The target is the bacterial PTS sugar transporter subunit IIB.

Target sequence: MVKVLAICGNGMGTSMMIKMKVKKFLSGKGIDASVNSGSLGDSTSMIPLNDIIMCSKHIAANLKVPAGKHLIALTNLLDEKEFGPKLLEIVNS

Starting binder sequence: PPSEKVKRKIKRIRRMMKLFVKFLRDAGFPDLAEKFEKAYRKIYEELKNVKDKKDLKKVKKKFEEVNEEFEEAFDKALEEKKKAKKKKKSS

Co-folded model of the target and the binder:
């Protein structure tokens, strides 16, 4: 099981949409995954519990991700055409 | 009369409710989409009466409660599709 964390600005409902889109994408590829979301303020406690970290490029610039975890920096976290190939690259590696 | 900040948050909640329902239809869960469209109509009506930040906080809480049900229902529906695929593949 791969564990994915989406760090997003707390827009009302946006994090849920991101989670649902990522869950649907990975399920459609037959990948067993858990998908969680949190704010930048939550990231210190949440990053250790996850394998793949998704966030915007400006958040990524200031985010410290431990060695052995994967960081995906994105322009649009809702865009499957952007996050999909990046997720598969990591999962298939 | 609501402030510009409150007006912007109302517009965002309304947009998110439409996007959630559309996502479920596009993802192949039309019965679930209809269920949550009905639940969100009640919140839409309450948003019409929001005059200040206190009113908005109450409606936002109800919106978040519906969203929790939405996420749980989506997770269950997706998990059941995964189980059905595994049984077909293994047989």
């Amino acid at each position: 099981m791969v564990k994915v964390l989406a760090i997003c600005g707390n827009g009302m409902g946006t994090s849920m949409m991101i989670k649902m889109k990522v869950k649907k994408f990975l399920s459609g590829k037959g990948i067993d995954a858990s998908v969680n979301s949190g704010s930048l303020g939550d990231s210190t406690s949440m990053i250790p519990l996850n394998d793949i970290i998704m966030c915007s490029k400006h958040i990524a610039a200031n985010l410290k991700v431990p060695a052995g975890k994967h960081l995906i920096a994105l322009t649009n976290l809702l865009d499957e055409k952007e996050f999909g190939p990046k997720l598969l690259e990591i999962v298939n590696s | 009369p609501p402030s510009e900040k409150v007006k912007r948050k109302i517009k965002r909640i309304r947009r998110m409710m439409k996007l959630f329902v559309k996502f479920l239809r596009d993802a192949g869960f039309p019965d679930l989409a209809e269920k949550f469209e009905k639940a969100y109509r009640k919140i839409y009506e309450e948003l019409k009466n929001v005059k200040d930040k206190k009113d908005l906080k109450k409606v936002k809480k109800k919106f978040e409660e519906v969203n929790e049900e939405f996420e749980e229902a989506f997770d269950k529906a997706l998990e059941e599709k995964k189980k059905a695929k595994k049984k077909k593949k293994s047989s």

All structures and binding effects described here were predicted by computation, and none was measured in a laboratory.

## Trial 1: Phe20, Tyr40 and Lys82

The first trial applied Phe20→Tyr + Tyr40→Ile + Lys82→Pro to the starting design, which served as the initial template. Phe20, in the binder's first helix, lay against the target's Gly13, Met16 and Met17. Tyr40, in the second helix, only grazed target Met16, and Lys82, in the third, rested on target Ser27.

With these changes in place, the target was predicted to be engaged less well than by the template, which was kept. Tyr20 hydrogen-bonded to the backbone of target Gly13 and reached target Met20, but Ile40 and Pro82 made no lasting contact. The binder's Phe70 also came away from target Met16 and Met20. Proline may have disturbed the third helix, though no single change could be blamed.

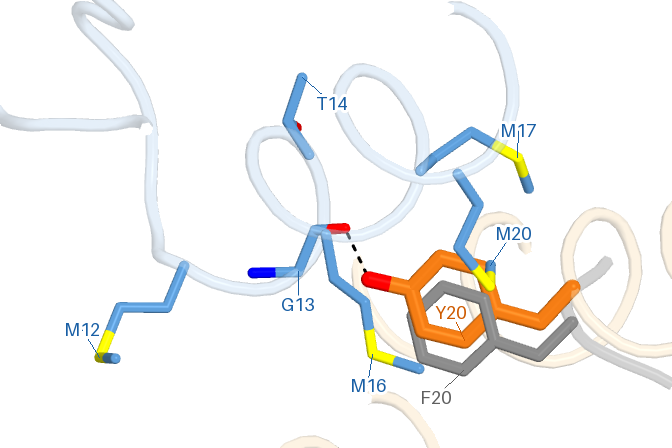
Phe20→Tyr near target Met12, Gly13, Met16, Met17 and Met20, with the old side chain in gray, the new one in orange and target residues in blue. Each close-up shows one of several predicted models, with close polar atoms joined by dashes; the discussion ignores those that don't recur across predictions.

## Trial 2: Leu19 and Phe20

Leu19→Phe + Phe20→Leu altered neighbors in the first helix. Leu19 had scarcely reached target Met17, while Phe20 covered target Gly13, Met16 and Met17.

Predicted binding was on par with that of the template, and the pair was not adopted. Phe19 settled against target Met17 and Lys21, whereas Leu20 held only target Met16. Moving the ring along by one position probably gained about as much as it gave up.

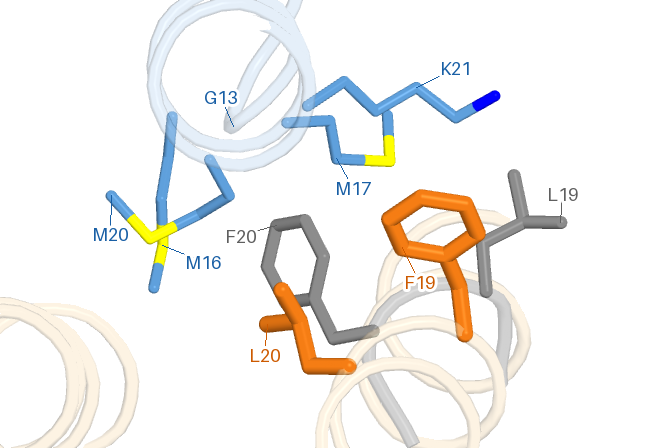
Leu19→Phe + Phe20→Leu beside target Gly13, Met16, Met17, Met20 and Lys21.

## Trial 3: Glu71

Glu71→Leu replaced a third-helix residue that leaned on target Met16 and formed salt bridges with target Lys19 and Lys23.

For predicted binding, the change was detrimental, and it was dropped. Leu71 still touched target Met16 but could not pair with the lysines. A hydrophobic side chain seemed a poor substitute for an acid at this positively charged edge of the methionine patch.

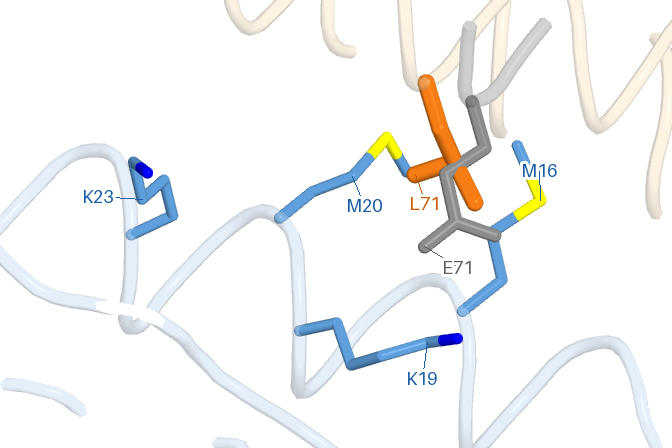
Glu71→Leu with target Met16, Lys19, Met20 and Lys23.

## Trial 4: Lys81

Lys81→Glu reversed a charge late in the third helix, where the lysine had no consistent contact with the target.

Following this change, the modelled complex showed improved binding, and the variant became the template. Glu81 formed a salt bridge with target Lys24. That lysine also gained a hydrogen bond involving the backbone at binder Ala27 and a contact with binder Leu78, while losing touch with binder Phe23. The likely benefit was that an idle positive charge near a lysine-rich helix had become a complementary negative one.

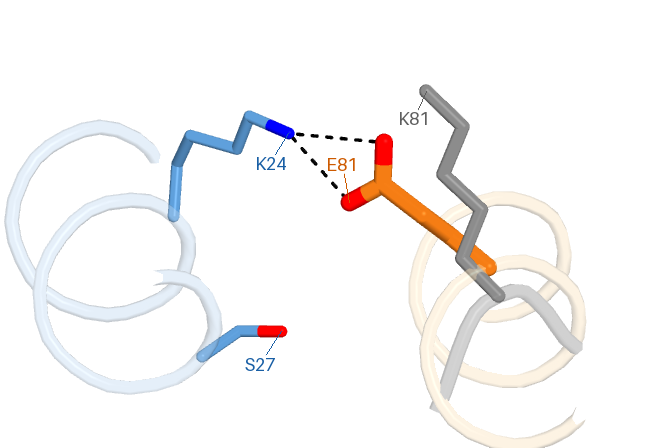
Lys81→Glu near target Lys24 and Ser27.

## Trial 5: Glu64

Glu64→Phe put an aromatic ring at a third-helix position that had not engaged the target in any sustained way.

For this binder, the change was computed to be roughly binding-neutral, so the template stood. Phe64 did lie against Met12 in the target's loop. That methionine already had several binder partners, so another may have added little.

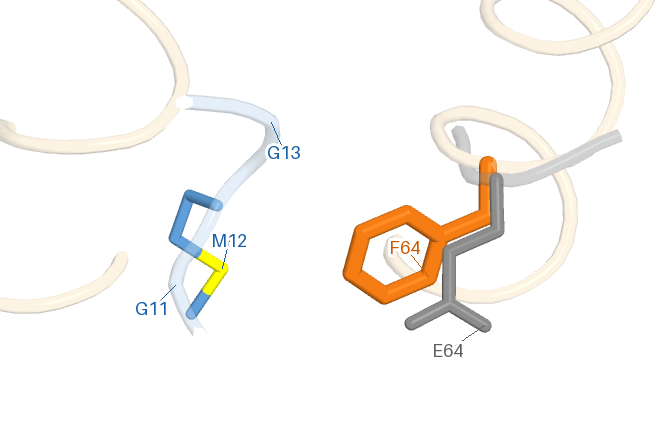
Glu64→Phe beside target Gly11, Met12 and Gly13.

## Trial 6: Phe23 and Leu78

Phe23→Gln + Leu78→Ala changed residues in the first and third helices. Phe23 had covered target Met17, Met20 and Lys21, and Leu78 had lain along target Lys23, Lys24 and Ser27.

Predicted binding got far worse, and the pair was discarded. The variant could not be placed on the target with confidence, leaving no new contacts to interpret. Removing so much hydrophobic surface plausibly undermined the hold on the target helix, but the share of each change was unknown.

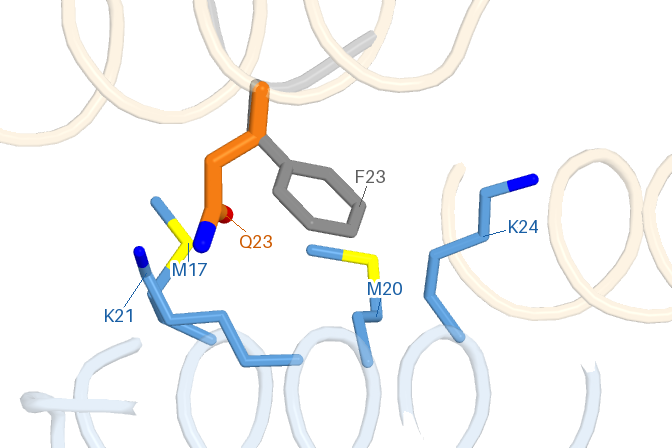
Phe23→Gln, with the variant laid onto the earlier design's pose, near target Met17, Met20, Lys21 and Lys24.

## Trial 7: Glu71

Glu71→Asp shortened the acid that touched target Met16 and paired with target Lys19 and Lys23.

With aspartate in place, the target was predicted to be engaged less well than by the template, which remained in use. Asp71 kept the same partners, salt bridges included, although binder Lys82 left target Ser27. The contacts did not clearly explain the loss. Glutamate's extra reach may have allowed the same pairing with less strain.

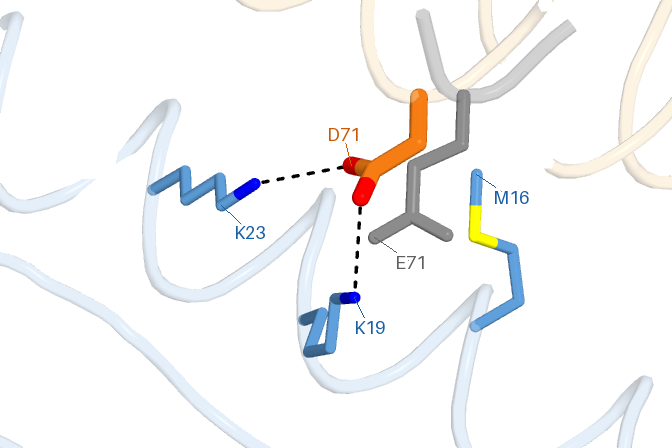
Glu71→Asp with target Met16, Lys19 and Lys23.

## Trial 8: Leu78

Leu78→Phe enlarged the side chain lying along target Lys23, Lys24 and Ser27.

Computed binding was worse than that of the template, and leucine stayed. Phe78 touched the same residues, but target Lys23 lost its salt bridge with binder Glu71 and its contact with binder Phe74. The rigid ring may have displaced that lysine from its other partners.

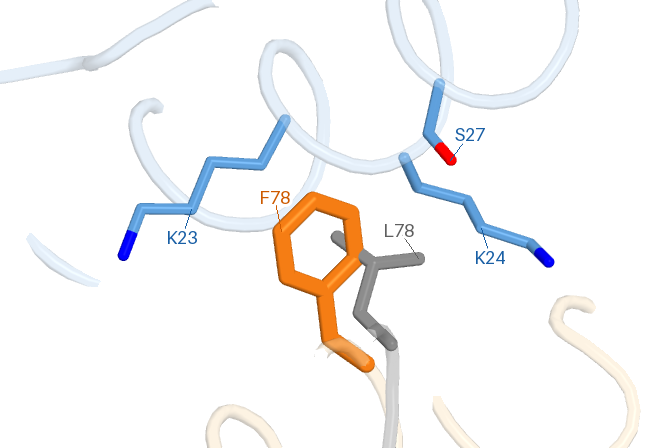
Leu78→Phe against target Lys23, Lys24 and Ser27.

## Trial 9: Glu71

Glu71→Tyr placed a large, neutral ring where glutamate had met target Met16, Lys19 and Lys23.

The change was predicted to be detrimental to binding and was not kept. Tyr71 spread over target Met16, Lys19, Met20 and Lys23, but without the salt bridges. Binder Glu81 also lost its pairing with target Lys24, and binder Glu79 came close to the like-charged target Asp32. Together with the leucine and aspartate results, this suggested that position 71 needed both the charge and the length of glutamate.

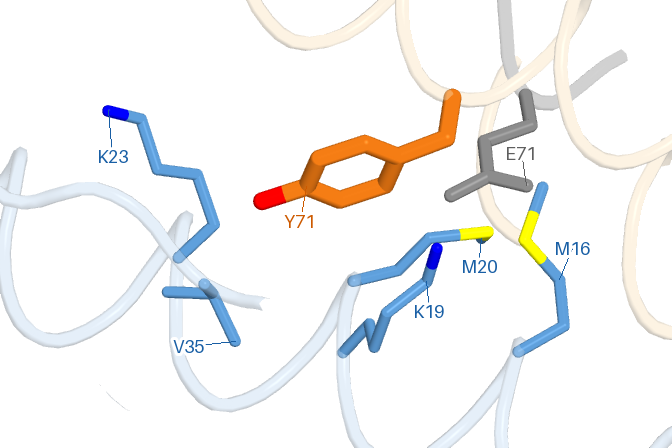
Glu71→Tyr among target Met16, Lys19, Met20, Lys23 and Val35.

## Trial 10: Ala27 and Leu78

Ala27→Asp + Leu78→Thr changed residues flanking target Lys24. Ala27, in the first helix, touched it and shared a backbone hydrogen bond with it, while Leu78 contacted target Lys23, Lys24 and Ser27.

Following these changes, the modelled complex showed severely impaired binding, and the template was retained. Asp27 formed a salt bridge with target Lys24, but binder Glu81 lost its own, and Thr78 no longer held any target residue. The new acid may merely have taken over an existing pairing while leucine's packing disappeared, though neither change was tested alone.

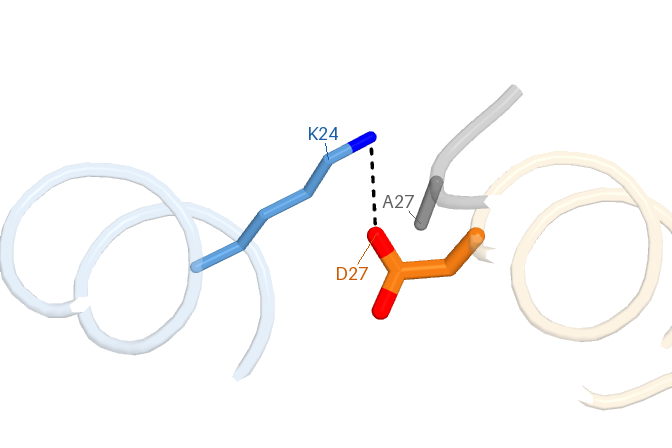
Ala27→Asp beside target Lys24.

## Trial 11: Lys9, Phe63 and Glu64

Lys9→Gln + Phe63→Tyr + Glu64→Phe reworked the surroundings of target Met12. In the template, Lys9 from the first helix and Phe63 from the third both touched this methionine, while Glu64 had no regular partner.

For this binder, the combination was predicted to help binding, and it became the template. Gln9, Tyr63 and Phe64 all contacted target Met12, and Tyr63 added a hydrogen bond to its backbone. Loops often leave backbone groups available to a hydroxyl, so this bond was a plausible contributor, as was removing a positive charge at position 9. Since Glu64→Phe alone had been neutral, the gain probably required at least one of the other changes.

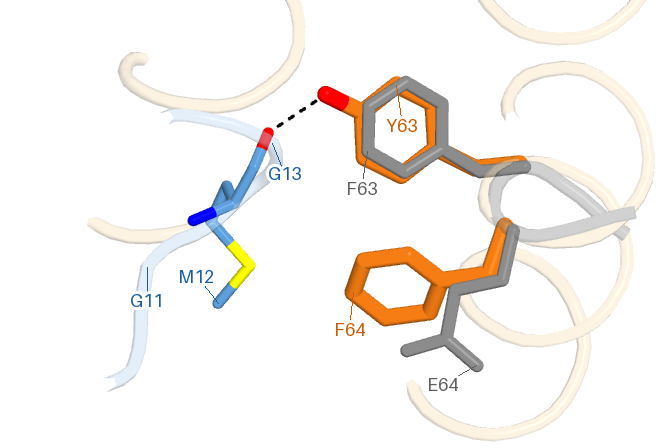
Phe63→Tyr + Glu64→Phe around target Gly11, Met12 and Gly13.

## Trial 12: Lys85

Lys85→Arg altered a residue near the end of the third helix that had made no stable contact with the target.

Predicted binding stayed about where it was, and the change was not carried forward. Arg85 hydrogen-bonded to the backbone of target Ser27. A bond made by a flexible side chain at the rim of the interface probably offered little over contact with water.

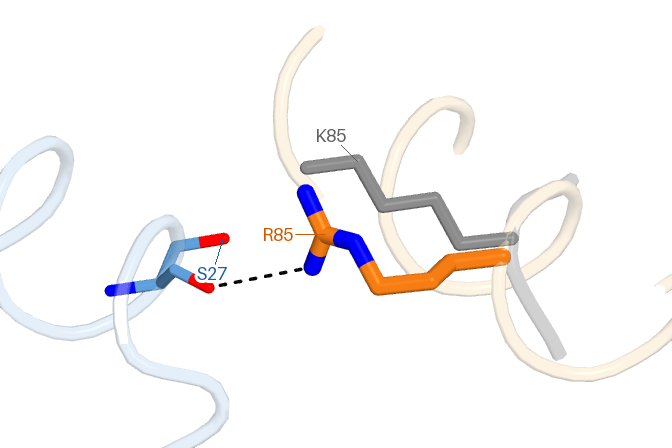
Lys85→Arg near target Ser27.

## Trial 13: Phe74

Phe74→Val shrank a third-helix side chain that rested on target Met20 and Lys23.

With valine in place, the target was predicted to be engaged less well than by the template, so phenylalanine stayed. Val74 still touched target Met20 but not Lys23, and binder Leu78 slipped off target Ser27. Valine likely filled this space less completely, and its branched shape is also less suited to a helix.

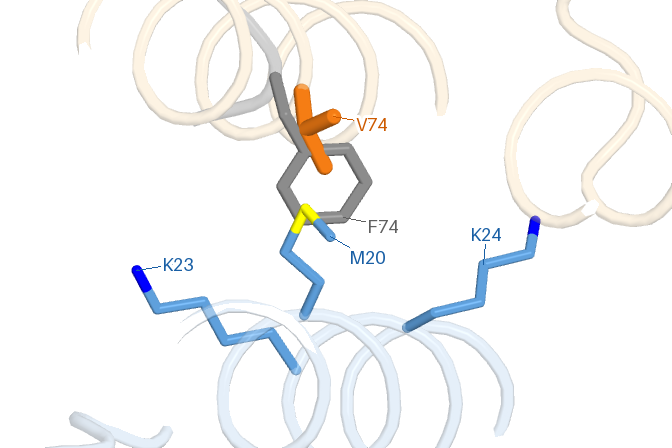
Phe74→Val with target Met20, Lys23 and Lys24.

## Trial 14: Phe70 and Leu78

Phe70→Tyr + Leu78→Tyr introduced phenolic rings into the third helix. Phe70 had contacted target Met16 and Met20, and Leu78 in this template touched target Lys23 and Ser27.

Computed binding was far worse than that of the template, and the pair was set aside. The tyrosines kept their predecessors' partners, and binder Phe74 lost target Lys23, a difference too small to explain so large a drop. An unpaired hydroxyl among the methionines could have been costly, as could a ring at position 78, where phenylalanine had already fared poorly.

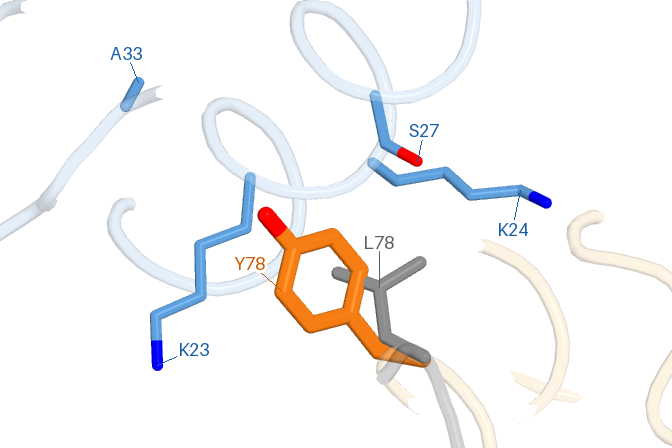
Leu78→Tyr near target Lys23, Lys24, Ser27 and Ala33.

## Trial 15: Ala27 and Phe70

Ala27→Ser + Phe70→Leu changed one residue on each contacting helix. Ala27 had touched target Lys24 and shared a backbone hydrogen bond with it, and Phe70 had lain against target Met16 and Met20.

For predicted binding, the pair was beneficial, and it became the template. Binder Ser27 preserved alanine's interactions. Leu70 touched only target Met20, which binder Phe20 now reached as well, while binder Phe74 lost target Lys23. The smaller leucine may have let the helices settle more closely around that methionine, but its effect could not be separated from the serine's.

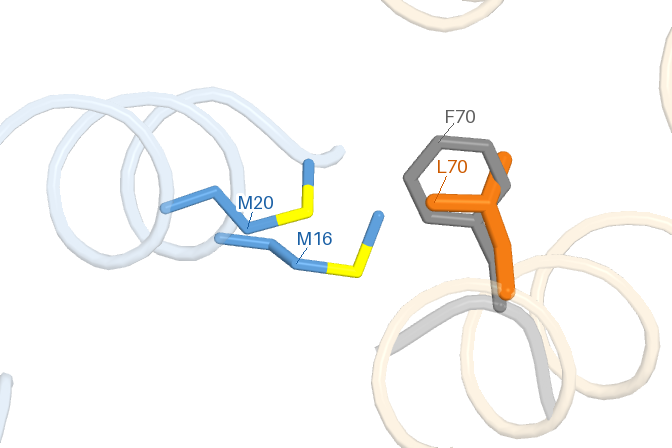
Phe70→Leu beside target Met16 and Met20.

## Trial 16: Phe20 and Phe23

Phe20→Tyr + Phe23→Ile changed adjacent turns of the first helix. Phe20 covered target Gly13, Met16, Met17 and Met20, and Phe23 covered target Met17, Met20, Lys21 and Lys24.

Following these changes, the modelled complex showed impaired binding, and the template was kept. Tyr20 again hydrogen-bonded to the backbone of target Gly13, but Ile23 fell short of target Lys24, and binder Leu78 and Lys82 both left target Ser27. The smaller residue at position 23 may have loosened that end of the interface. Tyr20 could also have contributed, having appeared only in combinations that lost ground.

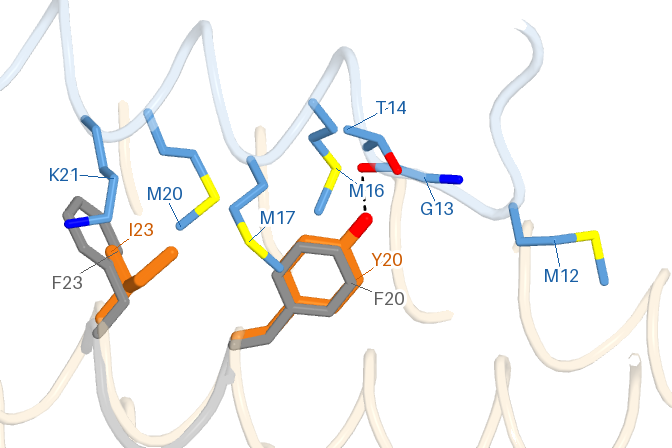
Phe20→Tyr + Phe23→Ile among target Met12, Gly13, Met16, Met17, Met20 and Lys21.

## The resulting design

The best design came from trial 15 and carried Lys9→Gln + Ala27→Ser + Phe63→Tyr + Glu64→Phe + Phe70→Leu + Lys81→Glu. It was predicted to bind far better than the starting design, with a confidently modelled interface.

Final binder sequence: PPSEKVKRQIKRIRRMMKLFVKFLRDSGFPDLAEKFEKAYRKIYEELKNVKDKKDLKKVKKKYFEVNEELEEAFDKALEEEKKAKKKKKSS

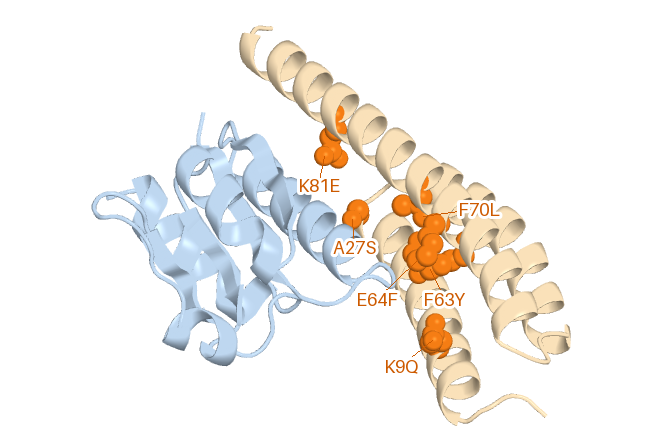
The final complex, with the target in pale blue, the binder in pale orange and the side chains that differ from the start as orange spheres.

## What this target wants from a binder

The predictions favored hydrophobic cover for target Met16, Met17 and Met20, supplied by the binder's first and third helices. Binder Phe20, Phe23, Leu70 and Phe74 formed this core. Leucine at position 20 was tolerated alongside phenylalanine at 19, but every variant that shrank Phe23 or Phe74 fell back. Around target Met12, the favored arrangement combined binder Gln9 and Phe64 with Tyr63, whose hydroxyl could reach the loop backbone.

Along the target's lysines, the predictions favored well-placed acids: binder Glu71 for target Lys19 and Lys23, and Glu81 for target Lys24. Binder Asp75 also paired with target Lys23 but was never varied. Position 78 did best with leucine, and position 27 with a small, uncharged residue, although most of that evidence came from combined changes.

The predictions argued against shortening or neutralizing Glu71 and against a ring at position 78. They also cast doubt on combinations containing small residues at 78, tyrosine at 20 or 70, aspartate at 27 or proline at 82. A new contact did not by itself ensure better predicted binding, particularly at the rim or when an existing interaction was lost along the way.